Q: How can a nanobody grip a site where exposed aromatic rings sit among acidic side chains, spread over strands, helices and loops? The target is an Acinetobacter protein containing a regulator of ribonuclease activity B domain.

Target: MQNEIDEASTLNTLNRMSNAGLDLTQPRLFDFQLWLPNQGAAIQISQEVFNMGFKASIYQDDEDRSWTCECSKVIIPSFENVIEIERKLHFLAQSYDGYSDGFGTMG

Starting nanobody: QVQLVESGGALVQPGGSLRLSCAASGFTVSHGIMRWYRQAPGKEREWVAGMYNRGGTTSYEDSVKGRFTISRDDARNTVYLQMNSLKPEDTAVYYCNVGKLNPYWGQGTQVTVSS

A: It has to cover the rings while giving nearby charges polar partners. Initially, binder I33, Y52 and N53 cover target W35 and Y99, while binder R35 and K100 pair with target D101 and D61. CDR3 also reaches a helix, and CDR1 lies near target D6. Numbering is sequential along each chain, without an antibody scheme. All structures and binding effects here are computational predictions, with nothing measured.

Q: Would N53L with G99D leave predicted binding unaffected?

A: No, predicted binding drops sharply, with no reliable pose. Binder N53 originally rests on target Y99. Binder G99 grazes target D101, so aspartate there may bring like charges together.

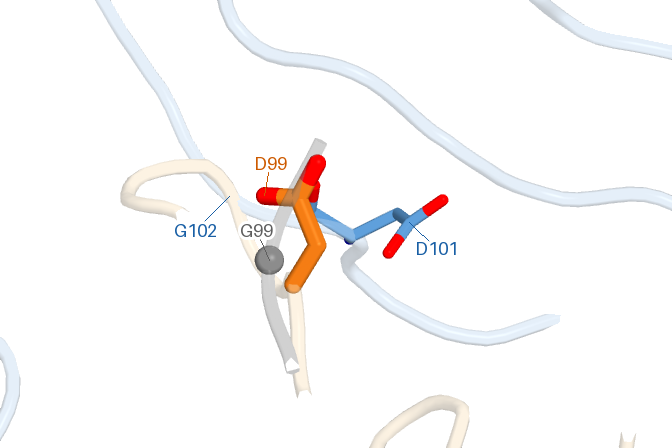
G99D near target D101 and G102, with the old side chain gray, the new one orange and target residues blue. The close-ups each come from a single predicted structure, whose polar contacts are dashed; the text counts only contacts that most of the models share.

Q: What happens if we go with T28H and N102L?

A: Predicted binding gets much weaker, and no placement is trustworthy. In the baseline, binder T28's backbone hydrogen-bonds to target D6, and binder N102 bonds to target F103's backbone. Leucine's side chain cannot supply that second bond.

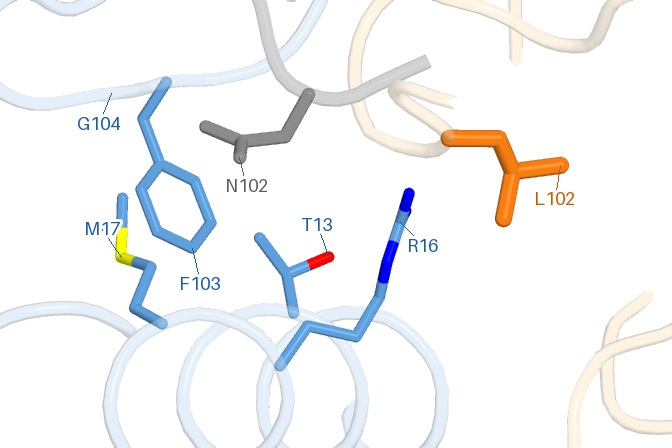
N102L near target T13, R16 and F103.

Q: Do H31R and L101F strengthen or weaken the modelled complex?

A: They weaken it greatly, leaving the pose uncertain. Binder H31 starts against target E4, and binder L101 nestles among target D31, Q33, F103 and G104, where a ring may be too bulky.

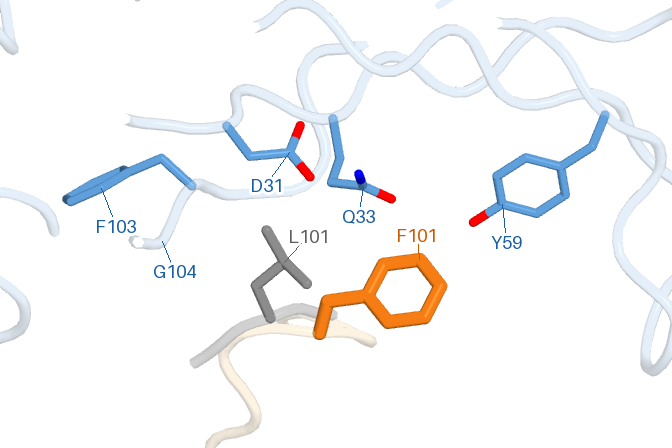
L101F near target D31, Q33 and F103.

Q: Does the H31L, N53S, G55E, P103G design lose or gain predicted affinity?

A: It loses heavily and has no dependable pose. Binder H31 and N53 lose the side chains that meet target E4 and Y99, while G55 has no steady contact to lose. Binder P103's backbone bonds to target R16, and glycine might loosen that loop.

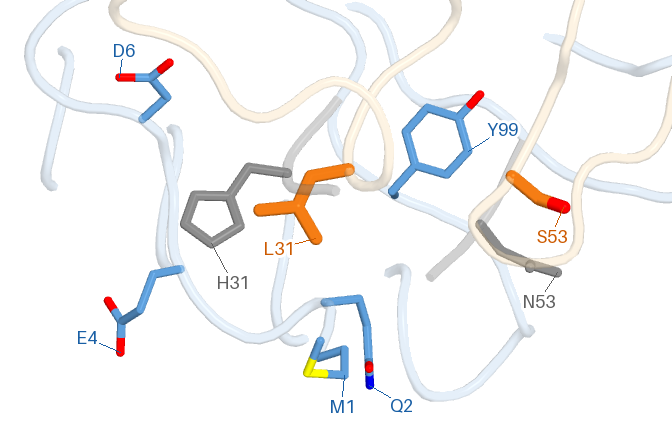
H31L and N53S near target E4, D6 and Y99.

Q: Does the Y52L, N53S design lose predicted affinity?

A: Yes, a great deal, without a credible pose. Binder Y52 lies against target W35 and hydrogen-bonds to target D64. Leucine cannot make that bond, and serine offers target Y99 less surface, but their effects cannot be separated.

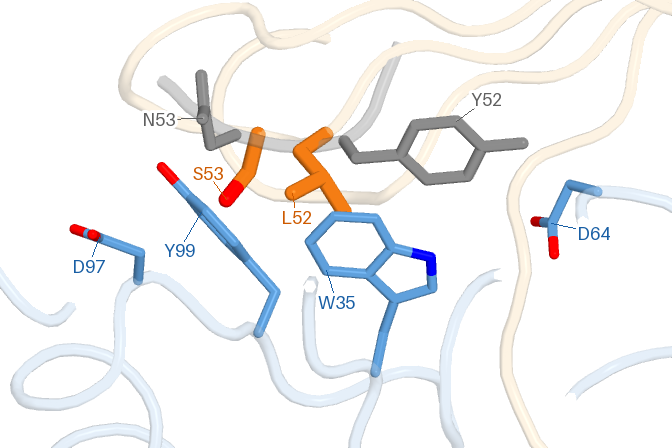
Y52L and N53S near target W35, D64 and Y99.

Q: Would F27P, H31N, Y52V and R54K leave predicted binding unchanged?

A: No, it rises greatly in the model, making this the baseline. Binder N31 trades contact with target E4 for I5, D6 and S9, hydrogen-bonding to D6's backbone and T10. Binder V52 gives up target D64 but touches both W35 and Y99, suggesting a compact hydrophobic group suits those rings. Binder P27 loses target D6, and K54 has no steady partner. No single edit can take the credit.

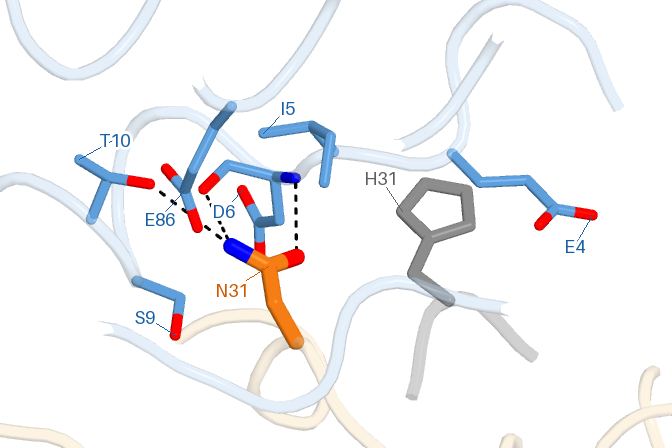
H31N near target I5, D6, S9 and T10.

Q: What happens with N31V and Y104L?

A: Predicted binding falls steeply, and the pose becomes unreliable. Both edits remove hydrogen-bonding side chains: binder N31 engages target D6 and T10, while binder Y104 bonds to target N12 and T13 and leans on R16.

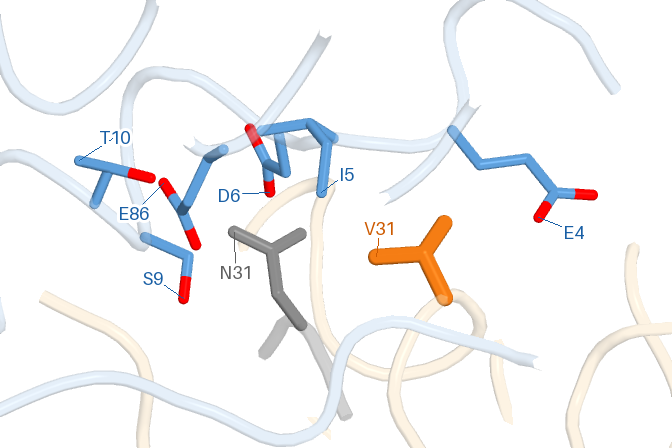
N31V near target D6, S9 and T10.

Q: Do S30T, I33L, T57L and Y104N strengthen or weaken the modelled complex?

A: They weaken it severely, with no convincing placement. In the baseline, binder S30 skims target S9, and binder I33 and T57 touch target W35. Asparagine may be too short to keep binder Y104's bonds to the helix.

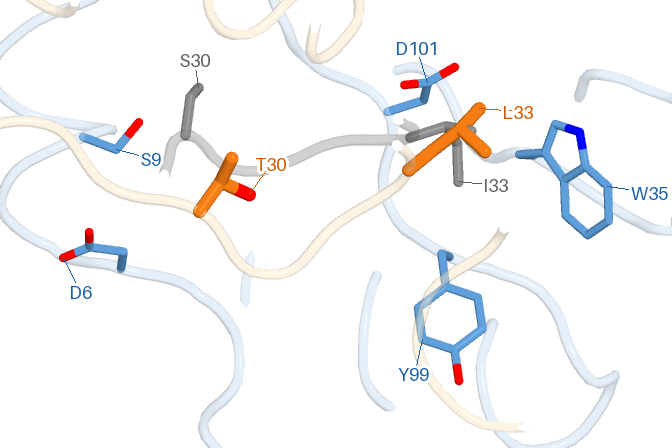
I33L and S30T near target S9, W35 and D101.

Q: Does the P27F, T28I, N31R, G99N design lose or gain predicted affinity?

A: It gains, and becomes the baseline. Binder N99 lies against target D101 and G102, where glycine scarcely reached, and binder L101 gains a backbone bond to target D101. A neutral amide plausibly suits this acidic spot. Binder I28 meets target D6 through packing and a backbone bond, F27 brushes it, and R31 swaps asparagine's bonds for contact with target E4.

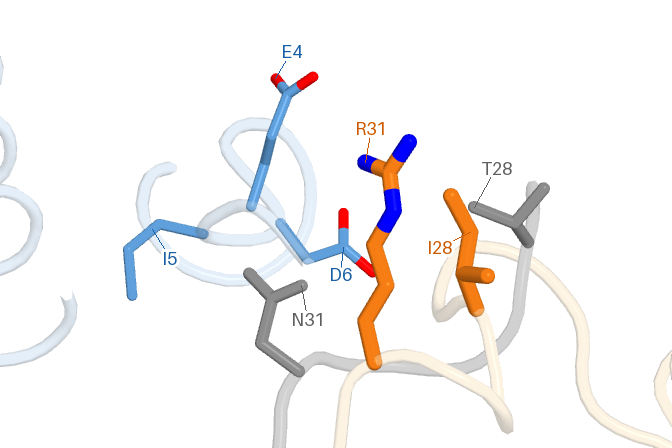
N31R and T28I near target E4, I5 and D6.

Q: Does the R31L, V52L, N53S, L101F design lose predicted affinity?

A: Yes, drastically, and no pose is dependable. The edits disturb binder R31 at target E4, binder V52 and N53 at target Y99, and binder L101's snug seat on the strands. Any could be responsible.

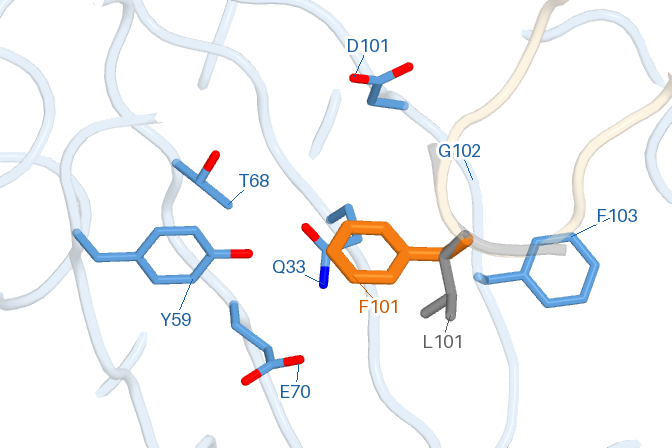
L101F near target Q33, G102 and F103.

Q: Would F27W and V52I leave predicted binding unaffected?

A: No, predicted binding drops sharply. Binder W27 presses more fully on target D6 and S9, and I52 keeps valine's partners, target W35 and Y99. Binder I33 loses target D101, but the contacts hardly explain so large a fall.

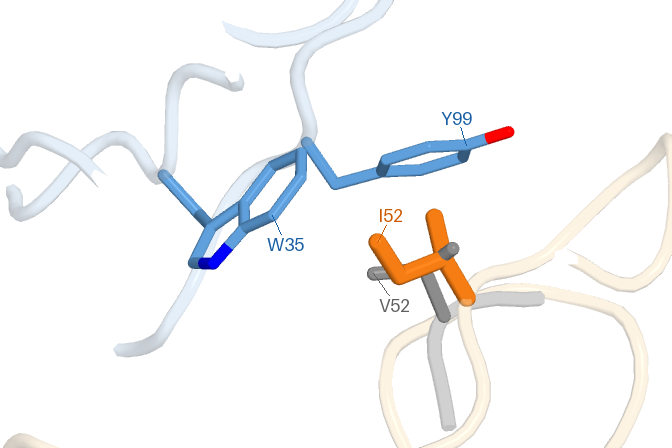
V52I near target W35 and Y99.

Q: What happens with S30T, L101Y, N102S and Y104S?

A: Predicted binding gets much weaker, and the nanobody adopts a different pose. Binder Y101 retains only target G104 of leucine's partners. Both serines lose their predecessors' hold on target T13 and R16, and binder T30 merely grazes target D101. CDR3 appears to have lost its anchor.

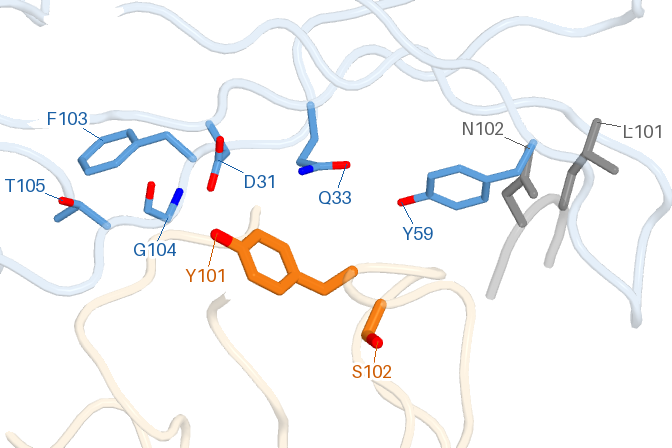
L101Y and N102S near target Q33, F103 and G104.

Q: Do G26L and S59N strengthen or weaken the modelled complex?

A: They weaken it greatly, leaving no reliable pose. Binder G26 only skims target D6, A8 and S9, as binder S59 does target D64. Such light contacts explain little, though glycine may permit a backbone shape that CDR1 needs.

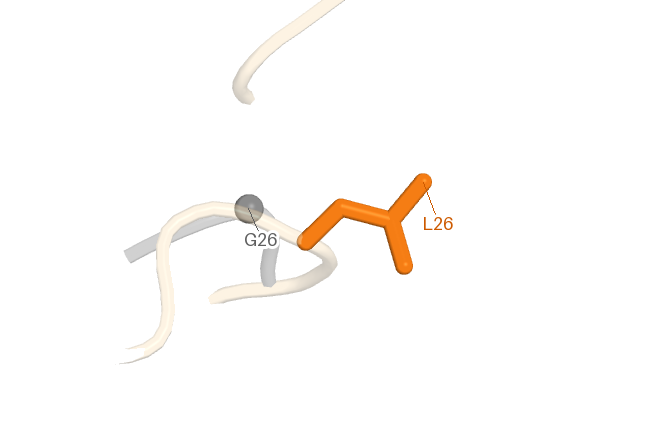
G26L, with no target residue close enough to be drawn.

Q: Does the G26L, L101E design lose or gain predicted affinity?

A: It loses heavily, with its placement uncertain. Besides removing that same glycine, it replaces binder L101 with an acid near target D31 and D101, where repulsion is plausible.

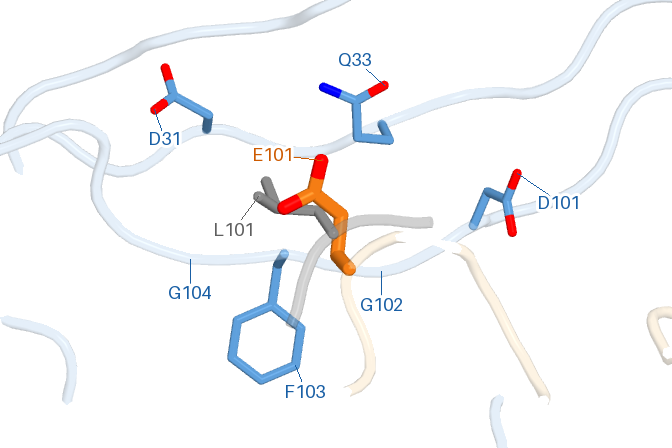
L101E near target D31, Q33 and D101.

Q: Does the G32K, N53D design lose predicted affinity?

A: No, it gains, and becomes the baseline. Binder K32 hydrogen-bonds to target S100's side chain and backbone, where glycine made no steady contact. Binder D53 keeps a bond to target Y99 through its own backbone. Elsewhere, binder R31 forms a salt bridge with target D6, and binder N99 bonds to target G102's backbone. Closer attachment to this strand may explain the gain.

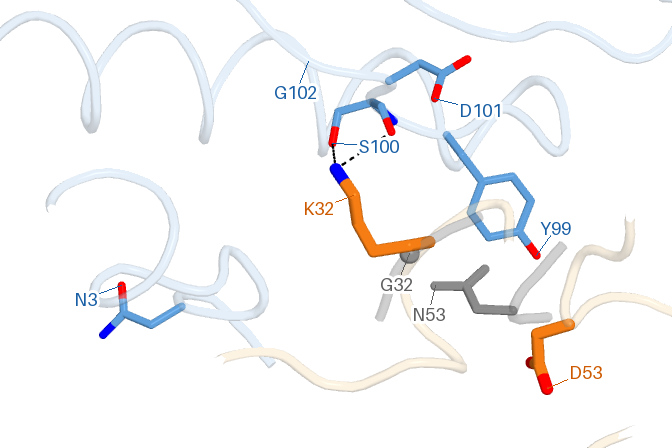
G32K and N53D near target Y99, S100 and D101.

Q: Would V52L and L101N leave predicted binding unchanged?

A: No, it drops steeply in the model, and the pose shifts. Binder L52 still touches target W35 and Y99. Binder N101 hydrogen-bonds to target D31 but loses G104, while CDR1 loses contacts with target D6 and S100. One new bond apparently cannot offset the altered fit.

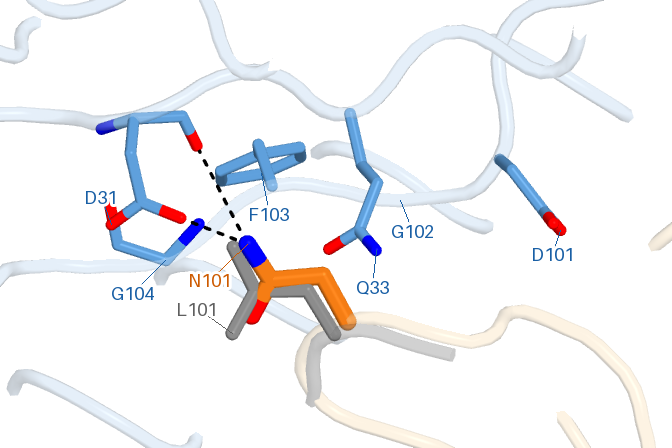
L101N near target D31, Q33 and F103.

Q: What happens with R31N and I33V?

A: Predicted binding improves, and both edits are kept. Binder V33 covers target W35 and Y99 as isoleucine does. Binder N31 gives up arginine's links to target E4 and D6, only brushing D6 and Y99, and binder K32 loses its bond to target S100's side chain. These contacts do not explain the gain.

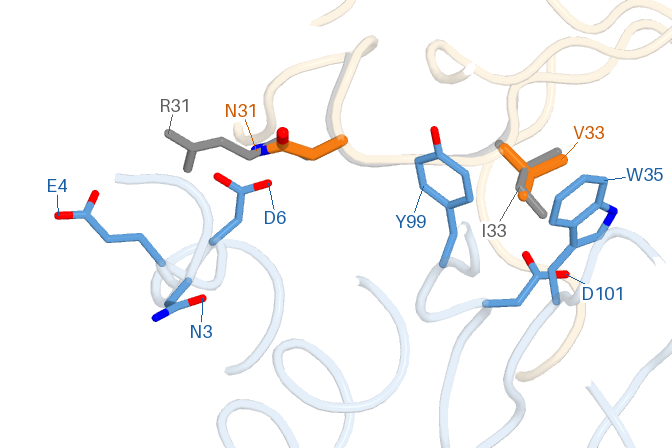
R31N and I33V near target D6, W35 and Y99.

Q: Which design is best overall?

A: That one, with a confidently modelled interface and far better predicted binding than the start. It carries T28I, H31N, G32K, I33V, Y52V, N53D, R54K and G99N.

Final sequence: QVQLVESGGALVQPGGSLRLSCAASGFIVSNKVMRWYRQAPGKEREWVAGMVDKGGTTSYEDSVKGRFTISRDDARNTVYLQMNSLKPEDTAVYYCNVNKLNPYWGQGTQVTVSS

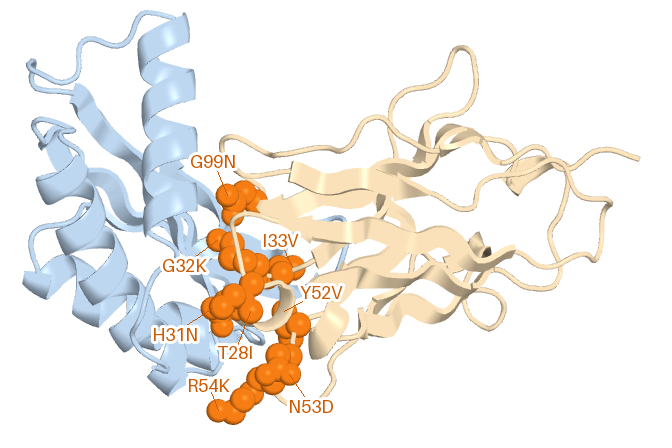
The final complex, with the target pale blue, the binder pale orange and side chains that differ from the start as orange spheres.

Q: What does this target want from a binder?

A: The predictions favor compact hydrophobic side chains, binder V33 and V52, over target W35 and Y99. Around them, binder R35, K54 and K100 supply positive charges for target D101, D97 and the D61/E63 pair, respectively. Binder K32 and N99 hydrogen-bond to the target backbone at S100 and G102. In CDR3, the predictions favor leucine at 101 against the strands, with N102 and Y104 providing polar contacts to target F103 and the helix around T13. Framework Y37 and W47 cover target E63 and D64.

They argue against replacing binder L101, N102, Y104 or G26, against leucine or isoleucine at binder 52, and against acids at binder 99 or 101. Since edits always come in groups, these preferences remain inferences.